Mutating a minibinder against a DUF2695 domain-containing protein

The target is a DUF2695 domain-containing protein from Bacteroidota, and the sequence here may be just one domain of it. The site is mostly helical and rich in acidic side chains, with some nonpolar surface among them.

Target sequence: MNNKDIRKQIRDELRFKALKEFQARLPMSQDQFKNLFDYLDLAFEHEKCNDDHALTIRFLNITGINNVEDVIKWLTDHNGFCDCEVLANVEEQFEFLWHV

Starting binder, 93 residues: GKLTPEQREEAMKRWREQARKALESLKERIEEALENIPPGHPEVRRRIEELLREGEALYEEYDKILNSEGFLKMAKAARRIRKELFALIREVQ

The binder starts out using helices 1 and 3. On helix 1, R14 forms salt bridges with target D51 and E85, and Q18 hydrogen-bonds to target N89. On helix 3, F71, L72 and A75 cover target F44, C84 and A88, while R79, R82 and K83 pair with acidic residues.

All structures and effects described here are computed from models of the interface, not measured. Each trial is built on the current lead, the best design so far, and compared with it.

Trial 1. R90E, on helix 3, is predicted to leave binding about the same. The arginine only grazes target H99, and so does the glutamate. With so little contact, even a charge reversal seems to matter little, and the starting design remains the current lead.

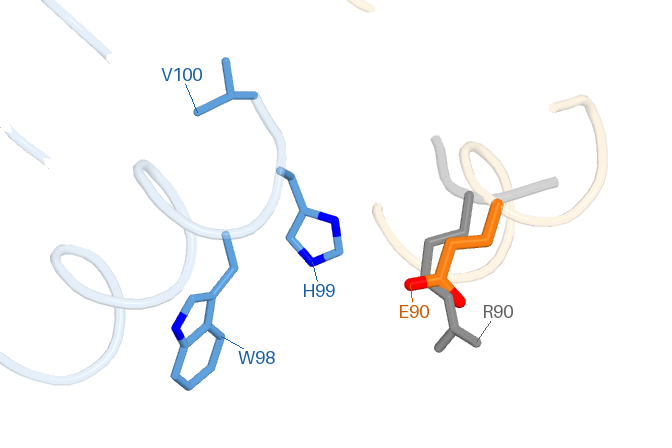
Binder mutation R90E with target W98, H99 and V100, showing the old side chain in gray, the new one in orange and target residues in blue. These views use one predicted model apiece and draw its polar contacts as dashes; the text goes by what most predictions agree on, which may be fewer bonds.

Trial 2. R79Y is predicted to impair binding severely. From helix 3, the arginine forms salt bridges with target D38, D41 and E91 and lies against L87. Tyrosine offers bulk but no charge for that acidic cluster, which may be why the variant cannot be placed reliably on the target. R79 stays.

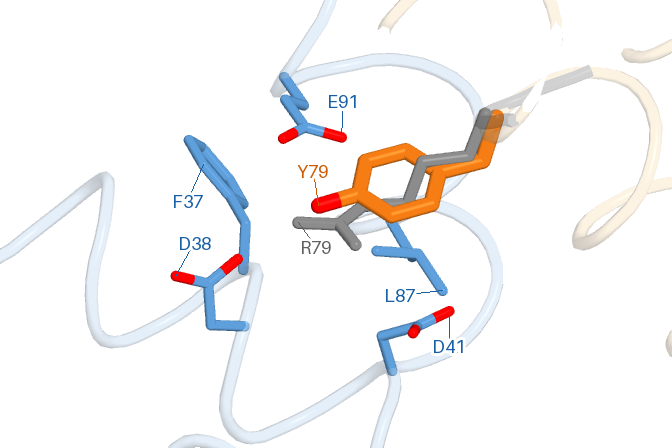
R79Y laid onto the earlier design's pose, with target F37, D38, D41, L87 and E91.

Trial 3. R79N, at the same position, is expected to hurt badly. Asparagine can hydrogen-bond, but it is neutral and probably too short to span the carboxylates that arginine reaches. The model finds no dependable binding arrangement, and the mutation is dropped.

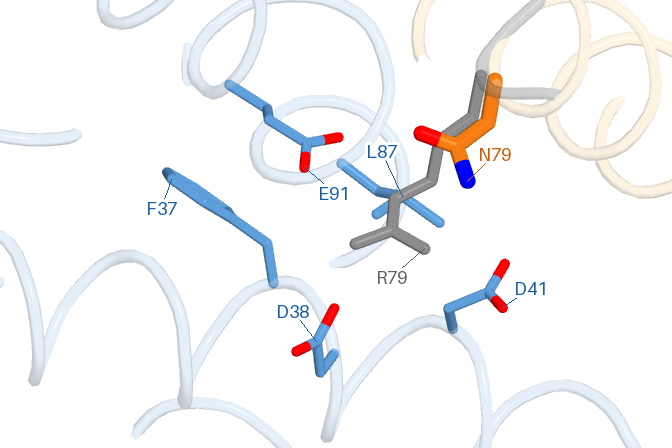
R79N superimposed on the earlier pose, beside target D38, D41 and E91.

Trial 4. K76N, also on helix 3, is predicted to impair binding greatly. The lysine donates a hydrogen bond to the backbone of target D41. A shorter side chain may fall short of that residue, though the variant's placement is too uncertain to check. K76 is kept.

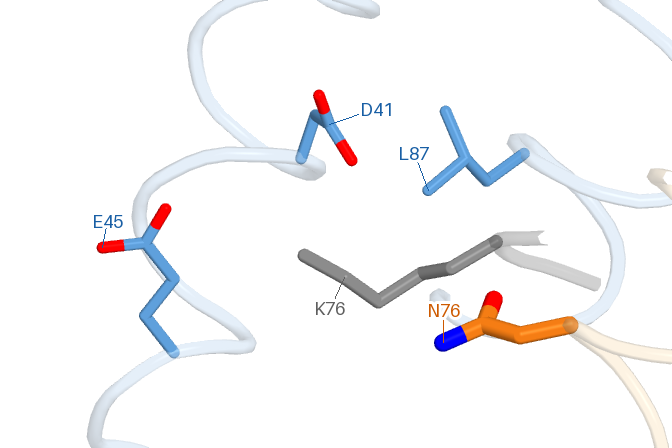
K76N with target D41, E45 and L87.

Trial 5. S68L is expected to hurt. This helix 3 serine only brushes target C49, and with leucine the complex is no longer modelled with confidence. The extra bulk may be awkward, but such a faint contact does not explain the loss. Serine stays.

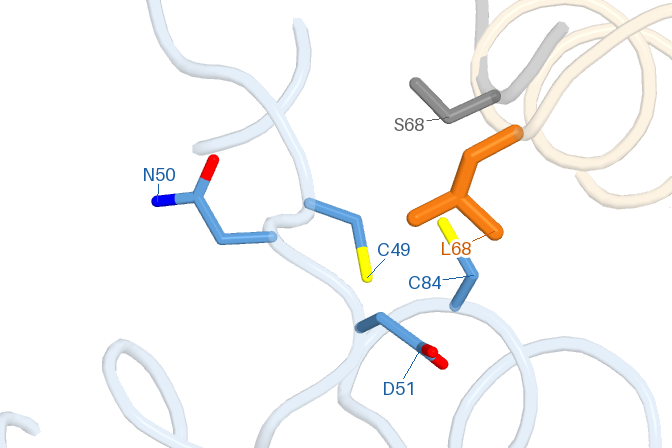
S68L near target C49, N50, D51 and C84.

Trial 6. For F71Y, predicted binding is essentially unchanged. Phenylalanine rests against target C84, E85 and A88, and tyrosine keeps the C84 and A88 contacts, while binder F86 loses its packing against target E95. The position appears to accept either ring, and the current lead stands.

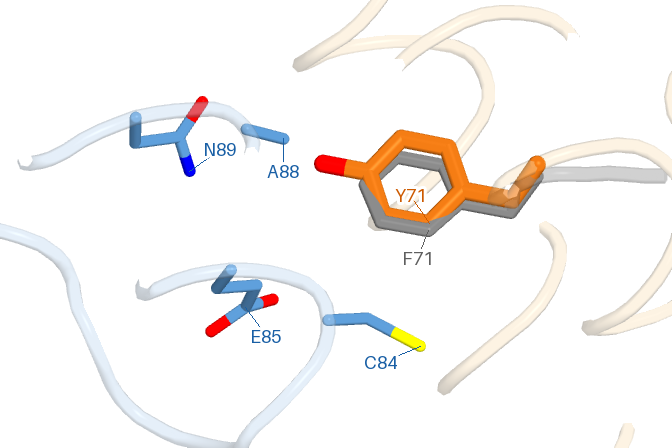
F71Y with target C84, E85, A88 and N89.

Trial 7. R79E is expected to hurt severely. It puts a negative charge where arginine pairs with target D38, D41 and E91, so attraction presumably becomes repulsion. No trustworthy complex emerges, and the arginine is retained.

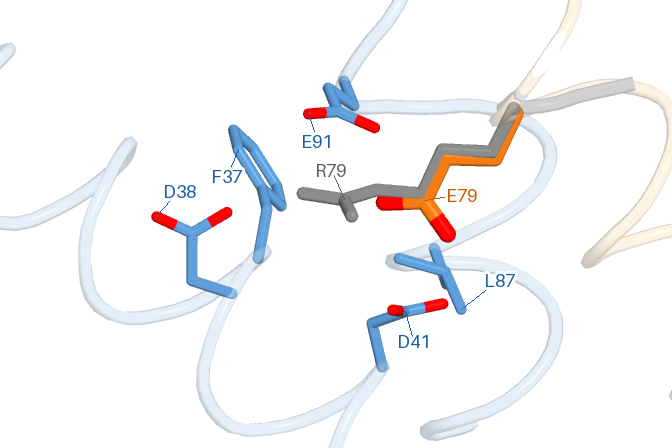
R79E laid onto the earlier pose, with target D38, D41, L87 and E91.

Trial 8. S25R, on helix 1, is predicted to improve binding greatly. Serine hardly reaches target E92, whereas arginine lies against it and forms a salt bridge. Length and positive charge together probably turn a near miss into a useful contact. This variant becomes the current lead.

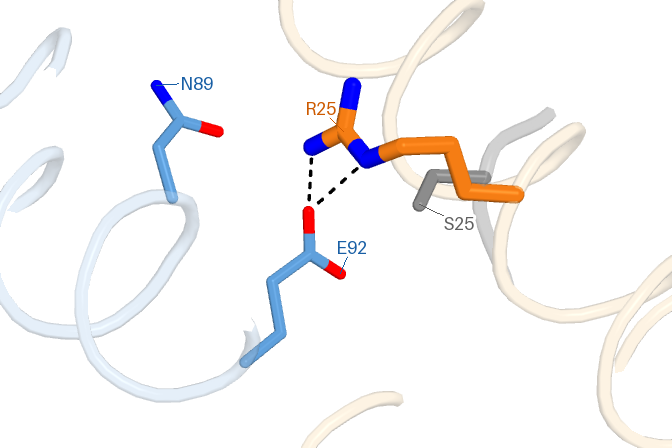
S25R with target N89 and E92.

Trial 9. R82M is predicted to impair binding sharply. This helix 3 arginine bridges target E91 and E95 and rests on E92. Methionine keeps a long, flexible chain but cannot form salt bridges, a plausible cost in this design, although the variant's own contacts cannot be modelled reliably. R82 stays.

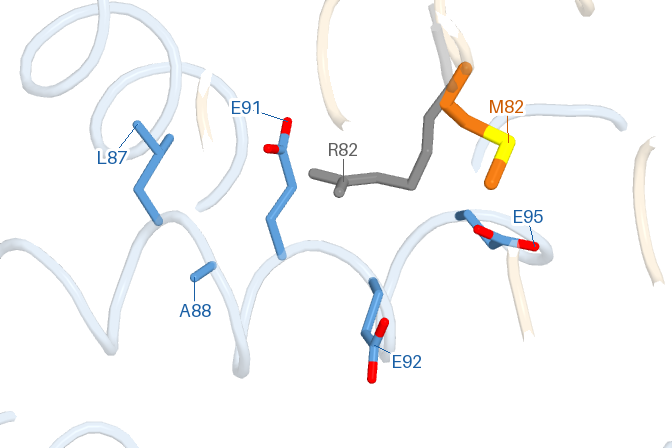
R82M with target E91, E92 and E95.

Trial 10. A11K, on helix 1, is expected to help. Alanine has no consistent contact, while lysine reaches target D51, in a loop, and forms a salt bridge. Hydrogen bonds also appear from binder W15 to target E85 and from binder Q18 to target N79, so better seating of the helix may contribute. A11K joins S25R in the current lead.

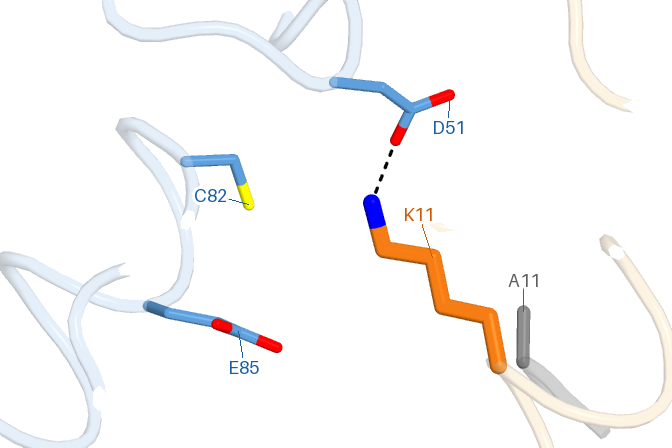
A11K with target D51, C82 and E85.

Trial 11. K2I, in a binder loop, makes no clear difference to predicted binding. Neither residue holds a contact with the target. Elsewhere, binder I89 meets target H99 and binder K83 comes near the like charge of target K34, while the links from binder R14 to target E85 and binder Q18 to target N79 are lost. The mutation is not kept.

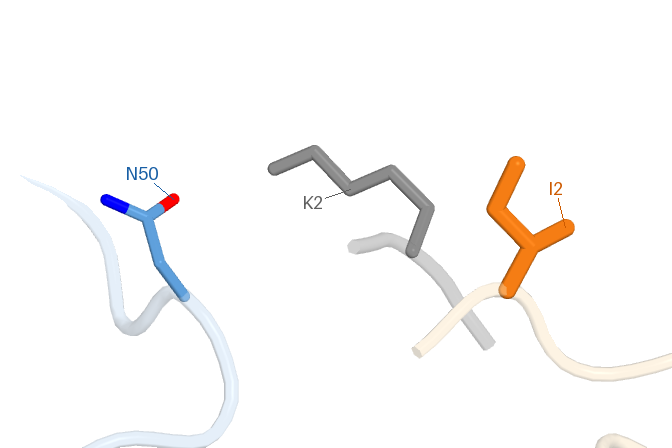
K2I with target N50.

Trial 12. Together, Q18Y, L72F and R82K are expected to hurt badly. Y18 keeps the hydrogen bond to target N79 but trades the one to N89 for packing. F72 adds target L87 to its contacts with F44 and C84, while binder F71 loses C84. K82 still pairs with target E95 but gives up E91 and E92, and binder R29 moves from target F96 to a salt bridge with E95. Losing the E91 bridge is one possible cause, but no mutation is tested alone. None is carried forward.

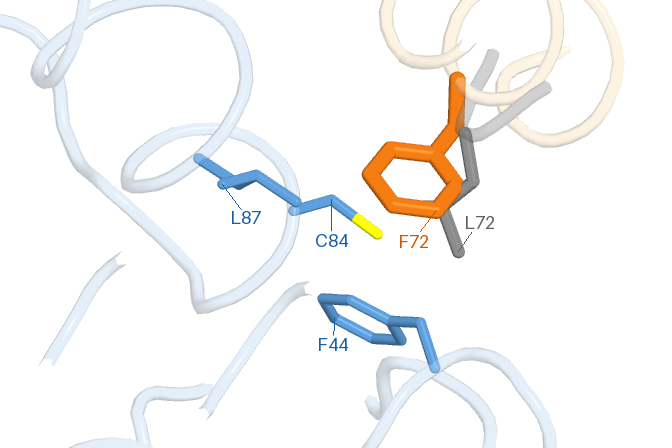
L72F with target F44, C84 and L87.

Trial 13. The combination of W15N, A78R and F86E is predicted to improve binding. On helix 1, N15 gives up tryptophan's packing against target C84, keeps the contacts with E85 and adds a hydrogen bond to N89. On helix 3, R78 reaches the backbone of target A88 with a hydrogen bond where alanine had no lasting contact, and E86 abandons phenylalanine's packing against target E95 and F96. Among other shifts, binder K76 gains a salt bridge with target E45, binder A22 meets target E92, and binder Q18 loses its hydrogen bonds. The new polar contacts may outweigh the losses, but the credit cannot be divided. All three mutations enter the current lead.

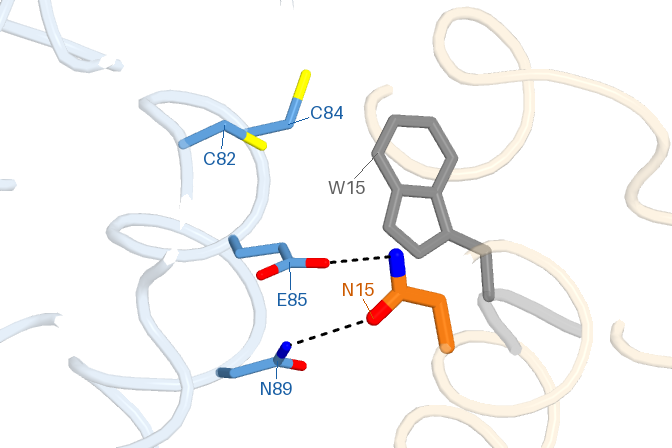
W15N with target C82, C84, E85 and N89.

Trial 14. R29I, on helix 1, is expected neither to help nor to hurt. Arginine only skims target E95, and isoleucine settles against H99 instead. Both contacts look peripheral, and R29 stays.

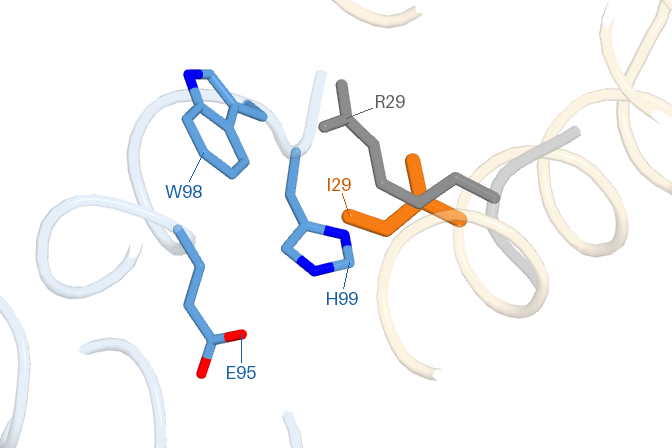
R29I with target E95, W98 and H99.

Trial 15. K76L leaves predicted binding about level. Leucine loses the salt bridges with target D41 and E45 and the backbone hydrogen bond, but still lies against D41. Set beside K76N, this suggests that aliphatic packing matters more here than charge, although the two trials start from different designs. The current lead keeps lysine.

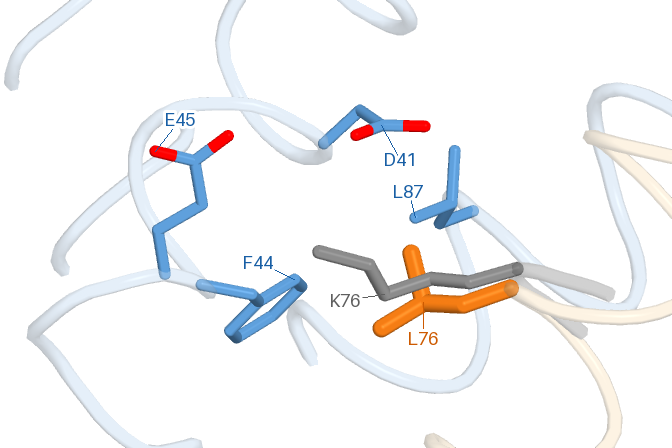
K76L with target D41, F44, E45 and L87.

Trial 16. R79F is predicted to impair binding heavily. Arginine pairs with target D38, D41 and E91 and also fits against F37 and L87. Phenylalanine retains only packing with E91, and binder K76 loses its bridge to target E45. As with the other replacements, the likely problem is the lack of a long, positive side chain in the acidic cluster. R79 remains.

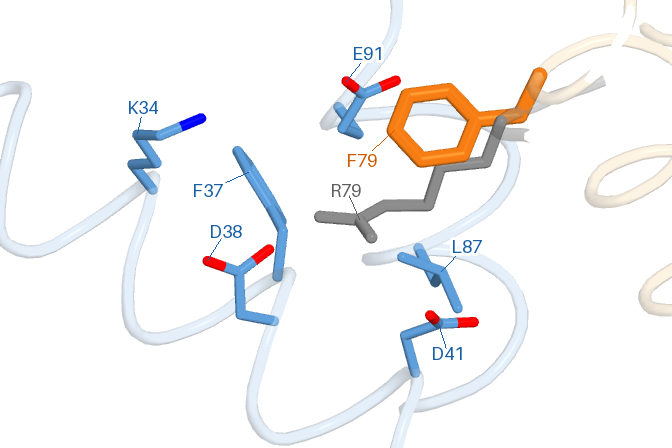
R79F with target F37, D38, D41, L87 and E91.

Trial 17. S68P is expected to have little effect. Serine makes only glancing contact with target D51 and C84, proline has no regular partner, and binder K76 loses its bridge to target E45. Proline often disrupts helices but may be tolerated this early in helix 3. It is not adopted.

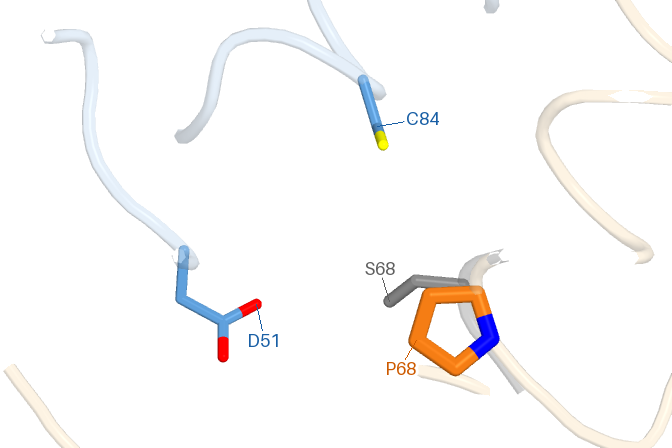
S68P with target D51 and C84.

Trial 18. With N15H, Q18N and R82H combined, predicted binding holds about steady. H15 stays against target E85 but loses the hydrogen bonds to E85 and N89, and N18 touches N89 much as glutamine does. H82 exchanges the salt bridge with target E91 for packing against E95. Meanwhile, binder R78 leaves the backbone of target A88 to lie on E92 and pair with E95. That may cushion the loss of R82, an option the designs in trials 9 and 12 lack. The current lead is unchanged.

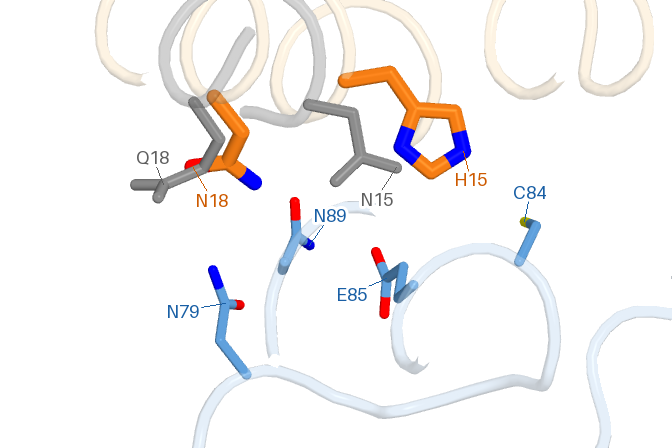
N15H and Q18N with target N79, C84, E85 and N89.

Trial 19. R25S, which restores the starting residue, is predicted to leave binding much the same. The salt bridge with target E92 fades to a light touch, and binder K76 loses its bridge to target E45. These contacts do not explain the contrast with trial 8, though interactions gained since then may make R25 less necessary. The current lead keeps R25.

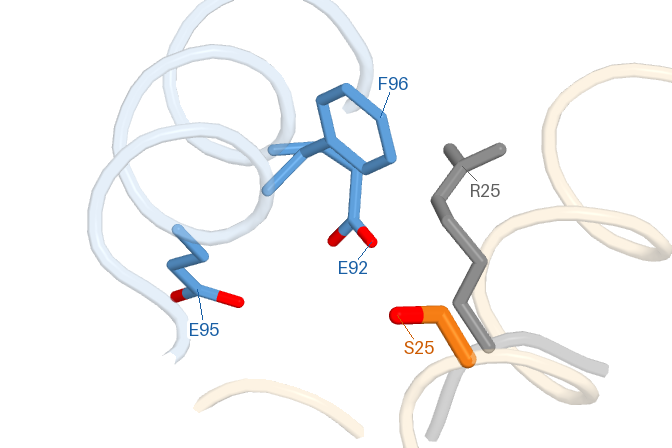
R25S with target E92, E95 and F96.

The best design overall comes from trial 13. It carries A11K, W15N, S25R, A78R and F86E, and is predicted to bind far better than the start, with a confidently modelled interface.

Final binder: GKLTPEQREEKMKRNREQARKALERLKERIEEALENIPPGHPEVRRRIEELLREGEALYEEYDKILNSEGFLKMAKARRRIRKELEALIREVQ

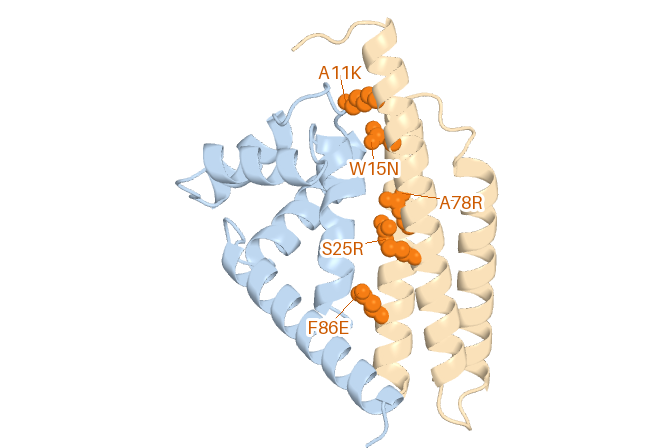
The whole final complex, with the target in pale blue, the binder in pale orange and side chains that differ from the start as orange spheres.

For this target, the predictions favor long, positive side chains around a small nonpolar patch. The clearest preference is arginine at binder position 79, facing target D38, D41 and E91, where aromatic, short polar and acidic replacements are all expected to hurt badly. Binder F71, L72 and A75 supply the nonpolar packing against target F44, C84 and A88, with tyrosine tolerated at 71. The models also favor an arginine near target E91 and E95, from binder position 82 or possibly 78. At binder position 76, lysine or leucine serves.

On helix 1, the predictions favor lysine at 11, which joins binder R8 and R14 in pairing with target D51 and E85. Arginine at 25, facing target E92, is expected to help greatly in the starting design but looks dispensable in the final one. Asparagine at 15 hydrogen-bonds to target E85 and N89, though its separate value is untested. The mutations tried at binder positions 2, 29 and 90 offer no predicted gain. The changes the models advise against are leucine at 68, asparagine at 76, removing R82 without another arginine nearby and, above all, replacing R79.